The target is a Stage 0 sporulation protein A homolog from Bacillota: MNSEKKSQLKKILVVDDEDIIRDLMGEILTLLGYEPILCGSPVDSIQLYLERHDEISLIFIDMIMPEISGRQLFDEFMKIDPTKKVIVLSGYSMEHETQKLLEDGVSAFVQKPVSIKELSKIISENIG

The starting binder is a nanobody: EVQLVESGGGLVQAGGSLRLSCVASGITIENHILAWYRQPPGNERDWVATIHKEHTIYADSVKGRFTVSRDNAKNTLYLQMNSLEPEDTATYYCWDKKNDIWGQGTLVTVSS

Co-folded model of the target and the binder:
């Protein structure tokens, strides 16, 4: 009976406003043996993180989102609980902004398009 | 103790090439995020390039001319600099993100 093992899986928060990307990340994370927590609203993700940060093991945030950039979201998350590692999903045109986030404490980056193999490697290195 | 030591700097004519090395000790660079920065005389330190695993990112000013790479067996980070311009004149530093450690730098001077 593997359903109870699934409920004990490490939880990974994904914040991305694009439905297709967010759903794809959810499918990949499930296949890799994690429990995805998917959020399409960066504003709502701040409240979600405030309430659930203790149960979250790793965070993915997209660099470009409406209303709140990945930079601003990272800053808000670090105010709430700075102990969780954040990985940014970066496009080719975002290299300078990605580097600034790495300097400021983002744990790693993944360049789009993402692959299951790349995600598996970077999650295993960062998930605590 | 973690140490990073840069080498390979020198004087070169515009249009020339140099390869910088950063030898690490006290860490195994294979799984680290490592970067090159440069500080032009009298100016702030500017980011140049970053490498982690198969992923590399570059500052716009060096894209297409510089290549960051590493040799895990030698525990060494490299910066291949081609088509050098006088604006590339700077002291070049390597940086290990995890330990927030910098090397002491190697000077590159590009003459016109």
């Amino acid at each position: 009976m593997n359903s109870e093992k699934k409920s004990q899986l490490k939880k990974i928060l994904v914040v991305d406003d694009e439905d297709i990307i967010r759903d794809l990340m959810g499918e990949i994370l499930t296949l890799l043996g994690y429990e995805p927590i998917l959020c399409g609203s960066p504003v709502d993700s701040i409240q979600l993180y405030l309430e659930r940060h203790d149960e979250i093991s790793l965070i993915f945030i997209d660099m470009i989102m409406p209303e709140i950039s990945g930079r601003q979201l990272f800053d808000e998350f670090m105010k709430i609980d700075p102990t969780k590692k954040v990985i940014v999903l970066s496009g080719y045109s975002m290299e300078h902004e990605t580097q600034k986030l790495l300097e400021d404490g983002v744990s790693a980056f993944v360049q789009k398009p993402v692959s299951i193999k790349e995600l598996s490697k970077i999650i295993s290195e960062n998930i605590g | 103790e973690v140490q990073l030591v840069e080498s390979g700097g020198g004087l070169v004519q515009a249009g020339g090439s140099l390869r910088l090395s950063c030898v690490a000790s006290g860490i195994t660079i294979e799984n680290h995020i490592l970067a090159w920065y440069r500080q032009p005389p009298g100016n702030e330190r500017d980011w140049v390039a970053t490498i982690h695993k198969e992923h590399t990112i570059y500052a716009d000013s060096v894209k297409g001319r510089f290549t960051v790479s590493r040799d895990n067996a030698k525990n060494t980070l490299y910066l291949q600099m081609n088509s050098l311009e006088p604006e590339d004149t700077a002291t070049y530093y390597c940086w290990d993100k995890k330990n927030d450690i910098w090397g002491q730098g190697t000077l590159v001077t590009v003459s016109s």

The site spans strands and helices. Target residues L102, A108, F109 and I122 offer a hydrophobic surface, bordered by E95, Q99 and E103 on one helix and E118, K121 and E125 on another. The nanobody meets it largely through CDR2, helped by CDR1, CDR3 and the framework. Numbering is sequential along each chain, not by an antibody scheme.

All structures and outcomes here are computed predictions, not measurements. Each variant is built on the running best, initially the starting design.

## Variant 1

Does T56S+K97Y loosen the binder's predicted hold on the target?

Result: Yes, the predicted hold is much weaker. Binder K97 lies against target L102 and S107 and hydrogen-bonds to the V106 backbone, while binder T56 only grazes the target. The variant has no reliable placement. Losing the lysine is a plausible cause, though neither substitution is tested alone. The starting design stays.

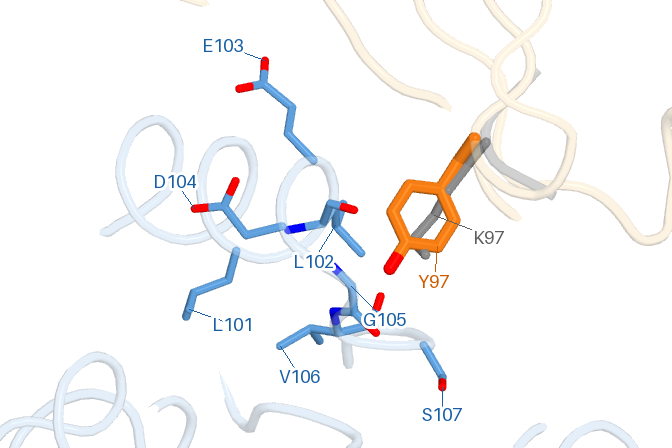
K97Y is overlaid on the earlier pose near target L102, V106 and S107, with the old side chain gray, the new one orange and target residues blue. Here and below, any dashes link polar atoms that lie close in one sampled model; the text follows the consensus of the predictions, so the two can differ.

## Variant 2

Would T50N+T56I be preferred over the running best for engaging the target?

Result: No, the running best is predicted to bind far better. Binder T50 hydrogen-bonds to target Q99. Asparagine is also polar, but its different reach may not suit that bond, and isoleucine adds bulk at binder position 56. Without a dependable pose, both explanations remain guesses. Neither substitution is kept.

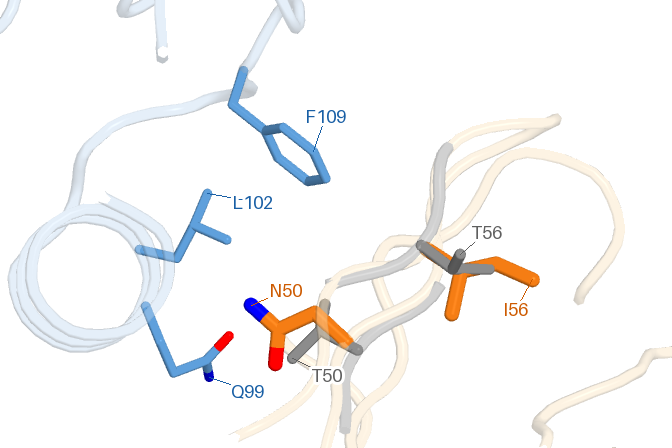
T50N+T56I is laid onto the earlier pose beside target Q99, L102 and F109.

## Variant 3

If K53E+I57L were adopted, would it be worth keeping for binding?

Result: Yes, predicted binding improves. Reversing the charge at binder position 53 trades a salt bridge with target E125 for one with K121, although E125 is now a nearby like charge. Binder L57 still touches target E95, T98 and F109, but leaves Q99. Elsewhere, binder H52 gains packing with target F109, and binder H55 hydrogen-bonds to target E118, suggesting a better seated loop. Both substitutions carry forward.

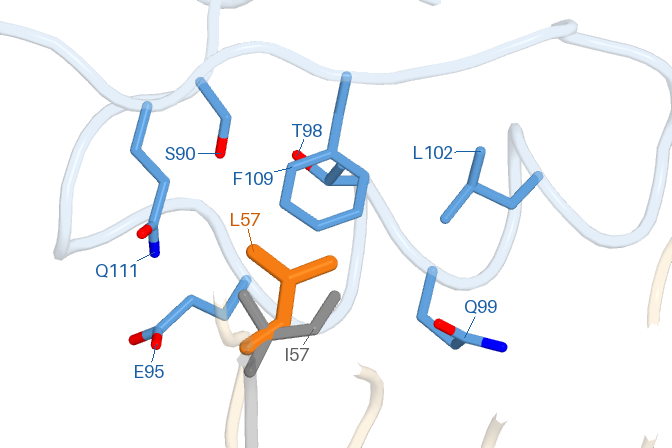
I57L is shown among target E95, T98, Q99 and F109.

## Variant 4

Would H52K+L57G count as an affinity-maturing change?

Result: No, it sharply erodes predicted affinity. Binder H52 rests on target F109 and I122, and binder L57 also covers F109. Glycine removes a side chain while lysine brings charge to a nonpolar patch, which may explain why no convincing complex emerges. The running best stands.

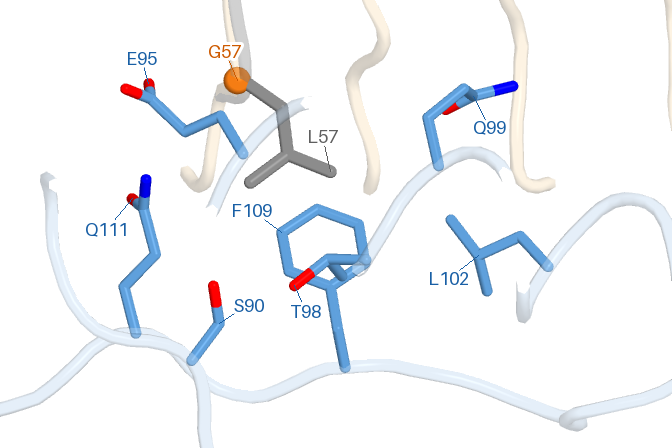
L57G is superimposed on the earlier pose near target E95, T98 and F109.

## Variant 5

Should L57I+Y58H be considered a downgrade from the running best?

Result: Yes, it is a predicted downgrade. Binder I57 keeps leucine's partners and regains target Q99, while binder H58 preserves the backbone hydrogen bond to target E95. These contacts do not explain the decline, and the pair is dropped.

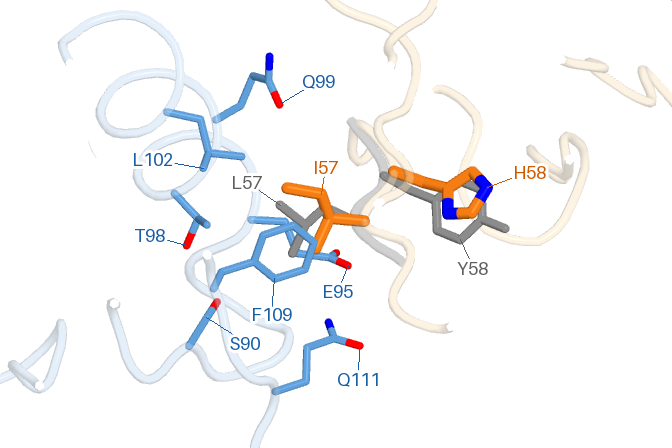
L57I+Y58H appears with target E95, T98, Q99 and F109.

## Variant 6

Does Y58D+K97D reduce how well the binder holds on?

Result: Yes, the modelled hold weakens greatly. Binder Y58 bonds through its backbone to target E95, so aspartate there may meet repulsion. At binder position 97, aspartate is shorter than lysine and its side chain cannot donate a hydrogen bond to the target V106 backbone. No trustworthy pose is available to check either idea, and the variant is set aside.

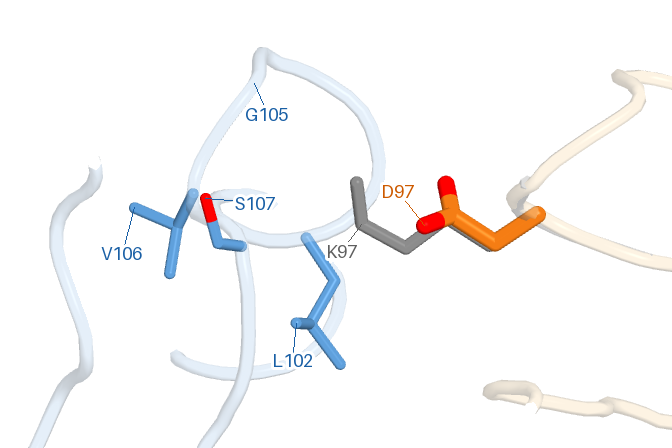
K97D is placed on the earlier pose beside target L102, V106 and S107.

## Variant 7

Would E53K+K97Y be favored over the running best?

Result: No, the running best is expected to bind much better, and it stays. The variant removes the binder's acidic partner for target K121 and its lysine against target L102 and V106, and it cannot be placed with confidence. Since the starting design accommodates K53, suspicion falls more on K97Y.

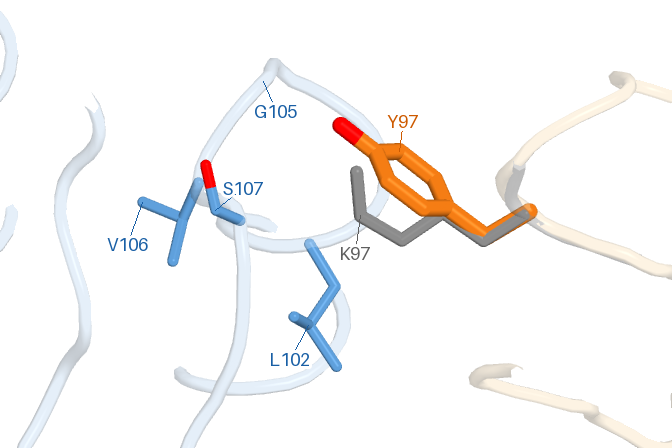
K97Y is overlaid on the earlier pose next to target L102, V106 and S107.

## Variant 8

Is L57Y+Y58H worth keeping for binding purposes?

Result: No, predicted binding declines steeply, and no clear pose remains. Variant 5 also carries Y58H on the same background yet keeps its pose, which points to binder Y57. Its ring may be too large for the space leucine fills among target E95, T98 and F109.

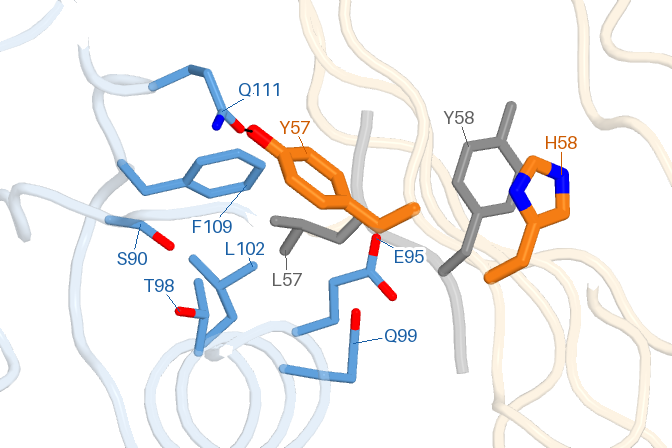
L57Y+Y58H is drawn with target E95, T98 and F109.

## Variant 9

Would N31R+H52Y mature the binder's affinity?

Result: Yes, predicted affinity rises. Binder N31 simply touches target E125, whereas R31 adds a salt bridge to it, despite the like charge of target K121 nearby. Binder Y52 keeps histidine's packing with target F109 and I122 and extends to A108. Charge pairing and broader ring contact apparently outweigh the loss of the salt bridge between binder E53 and target K121. This becomes the running best.

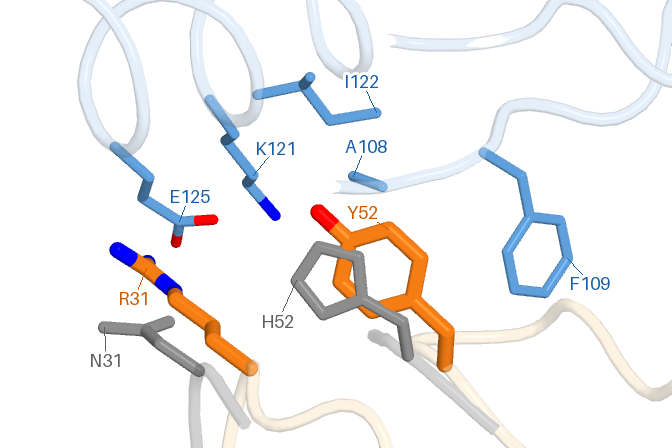
N31R+H52Y is shown with target A108, F109, K121, I122 and E125.

## Variant 10

Is I33T+H55V a step down from the running best?

Result: Yes, a large predicted step down. Binder I33 sits against target L102 and A108, where threonine is smaller and more polar. Binder H55 touches target F109 and V110 and hydrogen-bonds to Q111 and E118, bonds a valine side chain cannot make. Either loss could account for the uncertain placement, and neither substitution is retained.

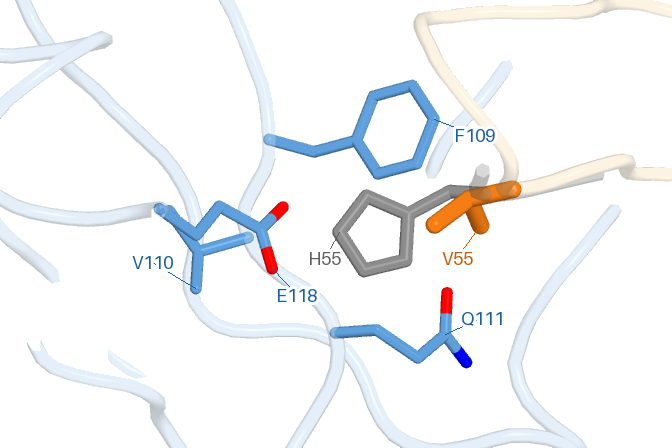
H55V appears beside target F109, V110, Q111 and E118.

## Variant 11

Does L57K+Y58N weaken the binder's grip?

Result: Yes, the predicted grip is far weaker, with no settled pose. Lysine might seem a partner for target E95, but binder L57 also packs against target T98 and F109, where a charge probably fits poorly. Losing the ring of binder Y58 may contribute too. The running best is unchanged.

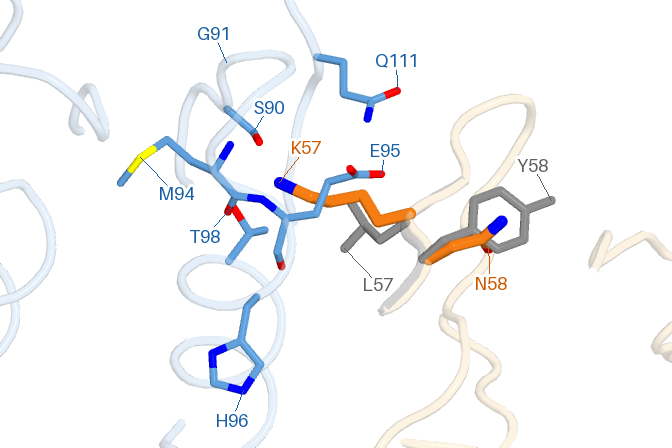
L57K+Y58N is laid onto the earlier pose near target E95, H96, T98 and Q111.

## Variant 12

Would L57S+Y58H engage the target better than the running best?

Result: No, the running best binds far better in the prediction and is retained. The variant yields no dependable complex. Small, polar serine probably leaves bare the surface that binder L57 covers on target T98 and F109, though Y58H may share responsibility.

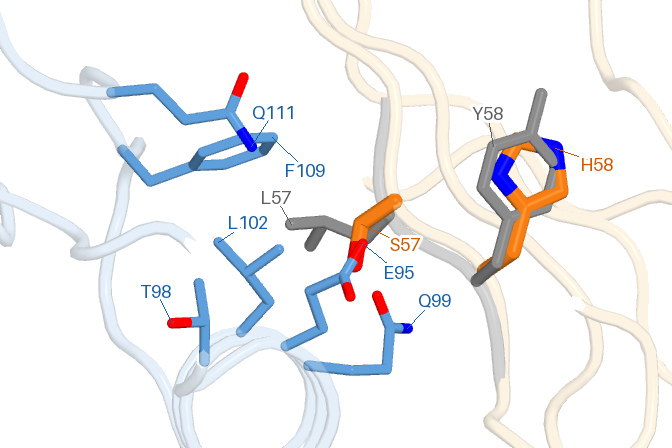
L57S+Y58H is superimposed on the earlier pose by target E95, T98 and F109.

## Variant 13

If R31M+Y52L were adopted, would binding benefit?

Result: No, computed binding falls sharply. Binder M31 touches target K121, I122 and E125 but cannot form arginine's salt bridge. Binder L52 keeps target A108 and F109 but loses I122. Methionine's extra packing seems a poor exchange for the charge pair and the ring, and the variant is discarded.

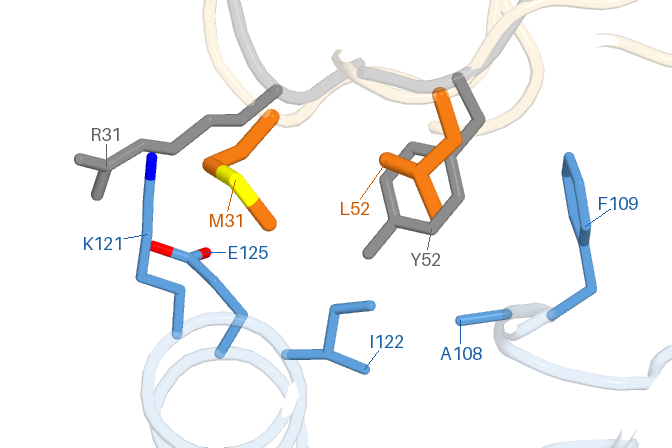
R31M+Y52L is drawn among target A108, F109, K121, I122 and E125.

## Variant 14

Would E53Y+H55F be considered affinity-maturing?

Result: Yes, it improves predicted affinity. Binder E53 has no steady partner by now, whereas Y53 lies against target K121 and I122 and hydrogen-bonds to E125. Binder F55 gives up histidine's hydrogen bonds to target Q111 and E118, keeps packing with F109, V110 and Q111, and adds V114 and I122. Together the rings probably cover the hydrophobic surface more fully. Both carry forward.

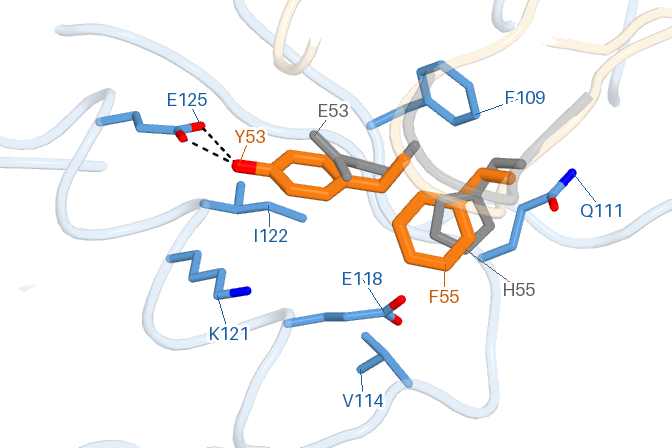
E53Y+H55F is shown with target F109, V114, K121, I122 and E125.

## Variant 15

Should F55L+Y58E be regarded as a downgrade?

Result: Yes, a severe predicted downgrade. Binder L55 keeps target F109 and V110 and touches E118, but loses Q111, V114 and I122. Binder E58 retains the backbone bond to target E95, though the two acids may repel. Binder Y53 also loses its bond to target E125, and binder T50 its contact with target F109. New links from binder Y52 and E54 to target N126 and K121, respectively, evidently do not compensate. The pair is dropped.

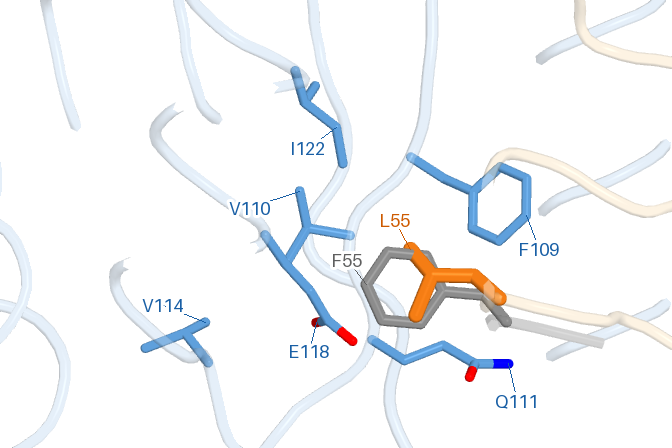
F55L appears among target F109, V110, Q111, V114, E118 and I122.

## Variant 16

Does Y52A+K97D lessen the binder's hold on the target?

Result: Yes, the expected hold is greatly reduced, and no reliable pose is found. Alanine removes the ring covering target A108, F109 and I122, while aspartate replaces the lysine that reaches target L102 and the V106 backbone. Both losses probably matter, and the running best stays.

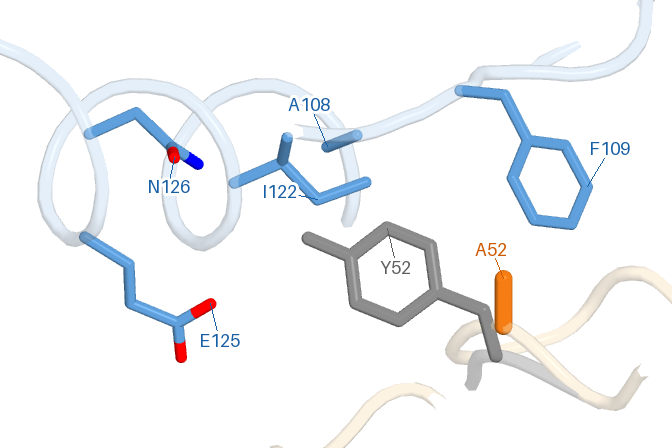
Y52A is overlaid on the earlier pose near target A108, F109 and I122.

## What the target wants

The overall best is variant 14, which carries N31R+H52Y+K53Y+H55F+I57L and is predicted to bind far better than the start: EVQLVESGGGLVQAGGSLRLSCVASGITIERHILAWYRQPPGNERDWVATIYYEFTLYADSVKGRFTVSRDNAKNTLYLQMNSLEPEDTATYYCWDKKNDIWGQGTLVTVSS

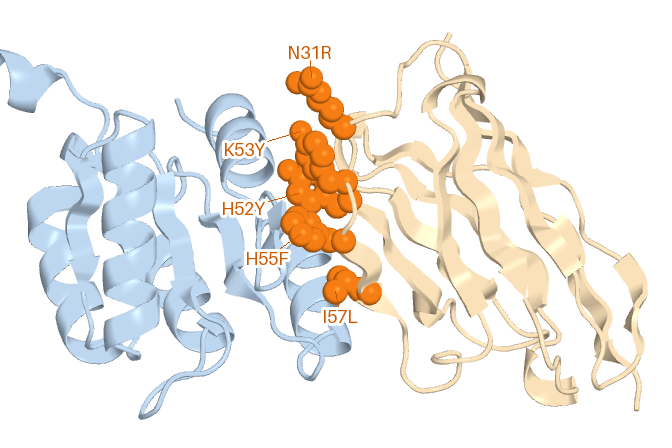
The whole final complex shows the target in pale blue and the binder in pale orange, with side chains that differ from the start as orange spheres.

The predictions favor a CDR2 that covers the hydrophobic surface around target F109 and I122, with aromatic rings at binder positions 52, 53 and 55 and leucine at 57. At the edge, they favor partners for target E125: a salt bridge from binder R31 and a hydrogen bond from binder Y53.

Other contacts persist from the start. Binder I33 and K97 lie against target L102, and K97 also bonds to the target V106 backbone. Binder Y37, W47 and T50 hydrogen-bond to target Q99, while binder Y58 and K63 engage target E95. The framework residues among these are never varied, so their preferences are unknown.

The predictions disfavor variants that strip the ring from binder position 52 or 55, put a tiny, charged or aromatic residue at 57, or replace Y58 or K97. Because the substitutions come in pairs, these preferences are inferences, best supported where several variants agree.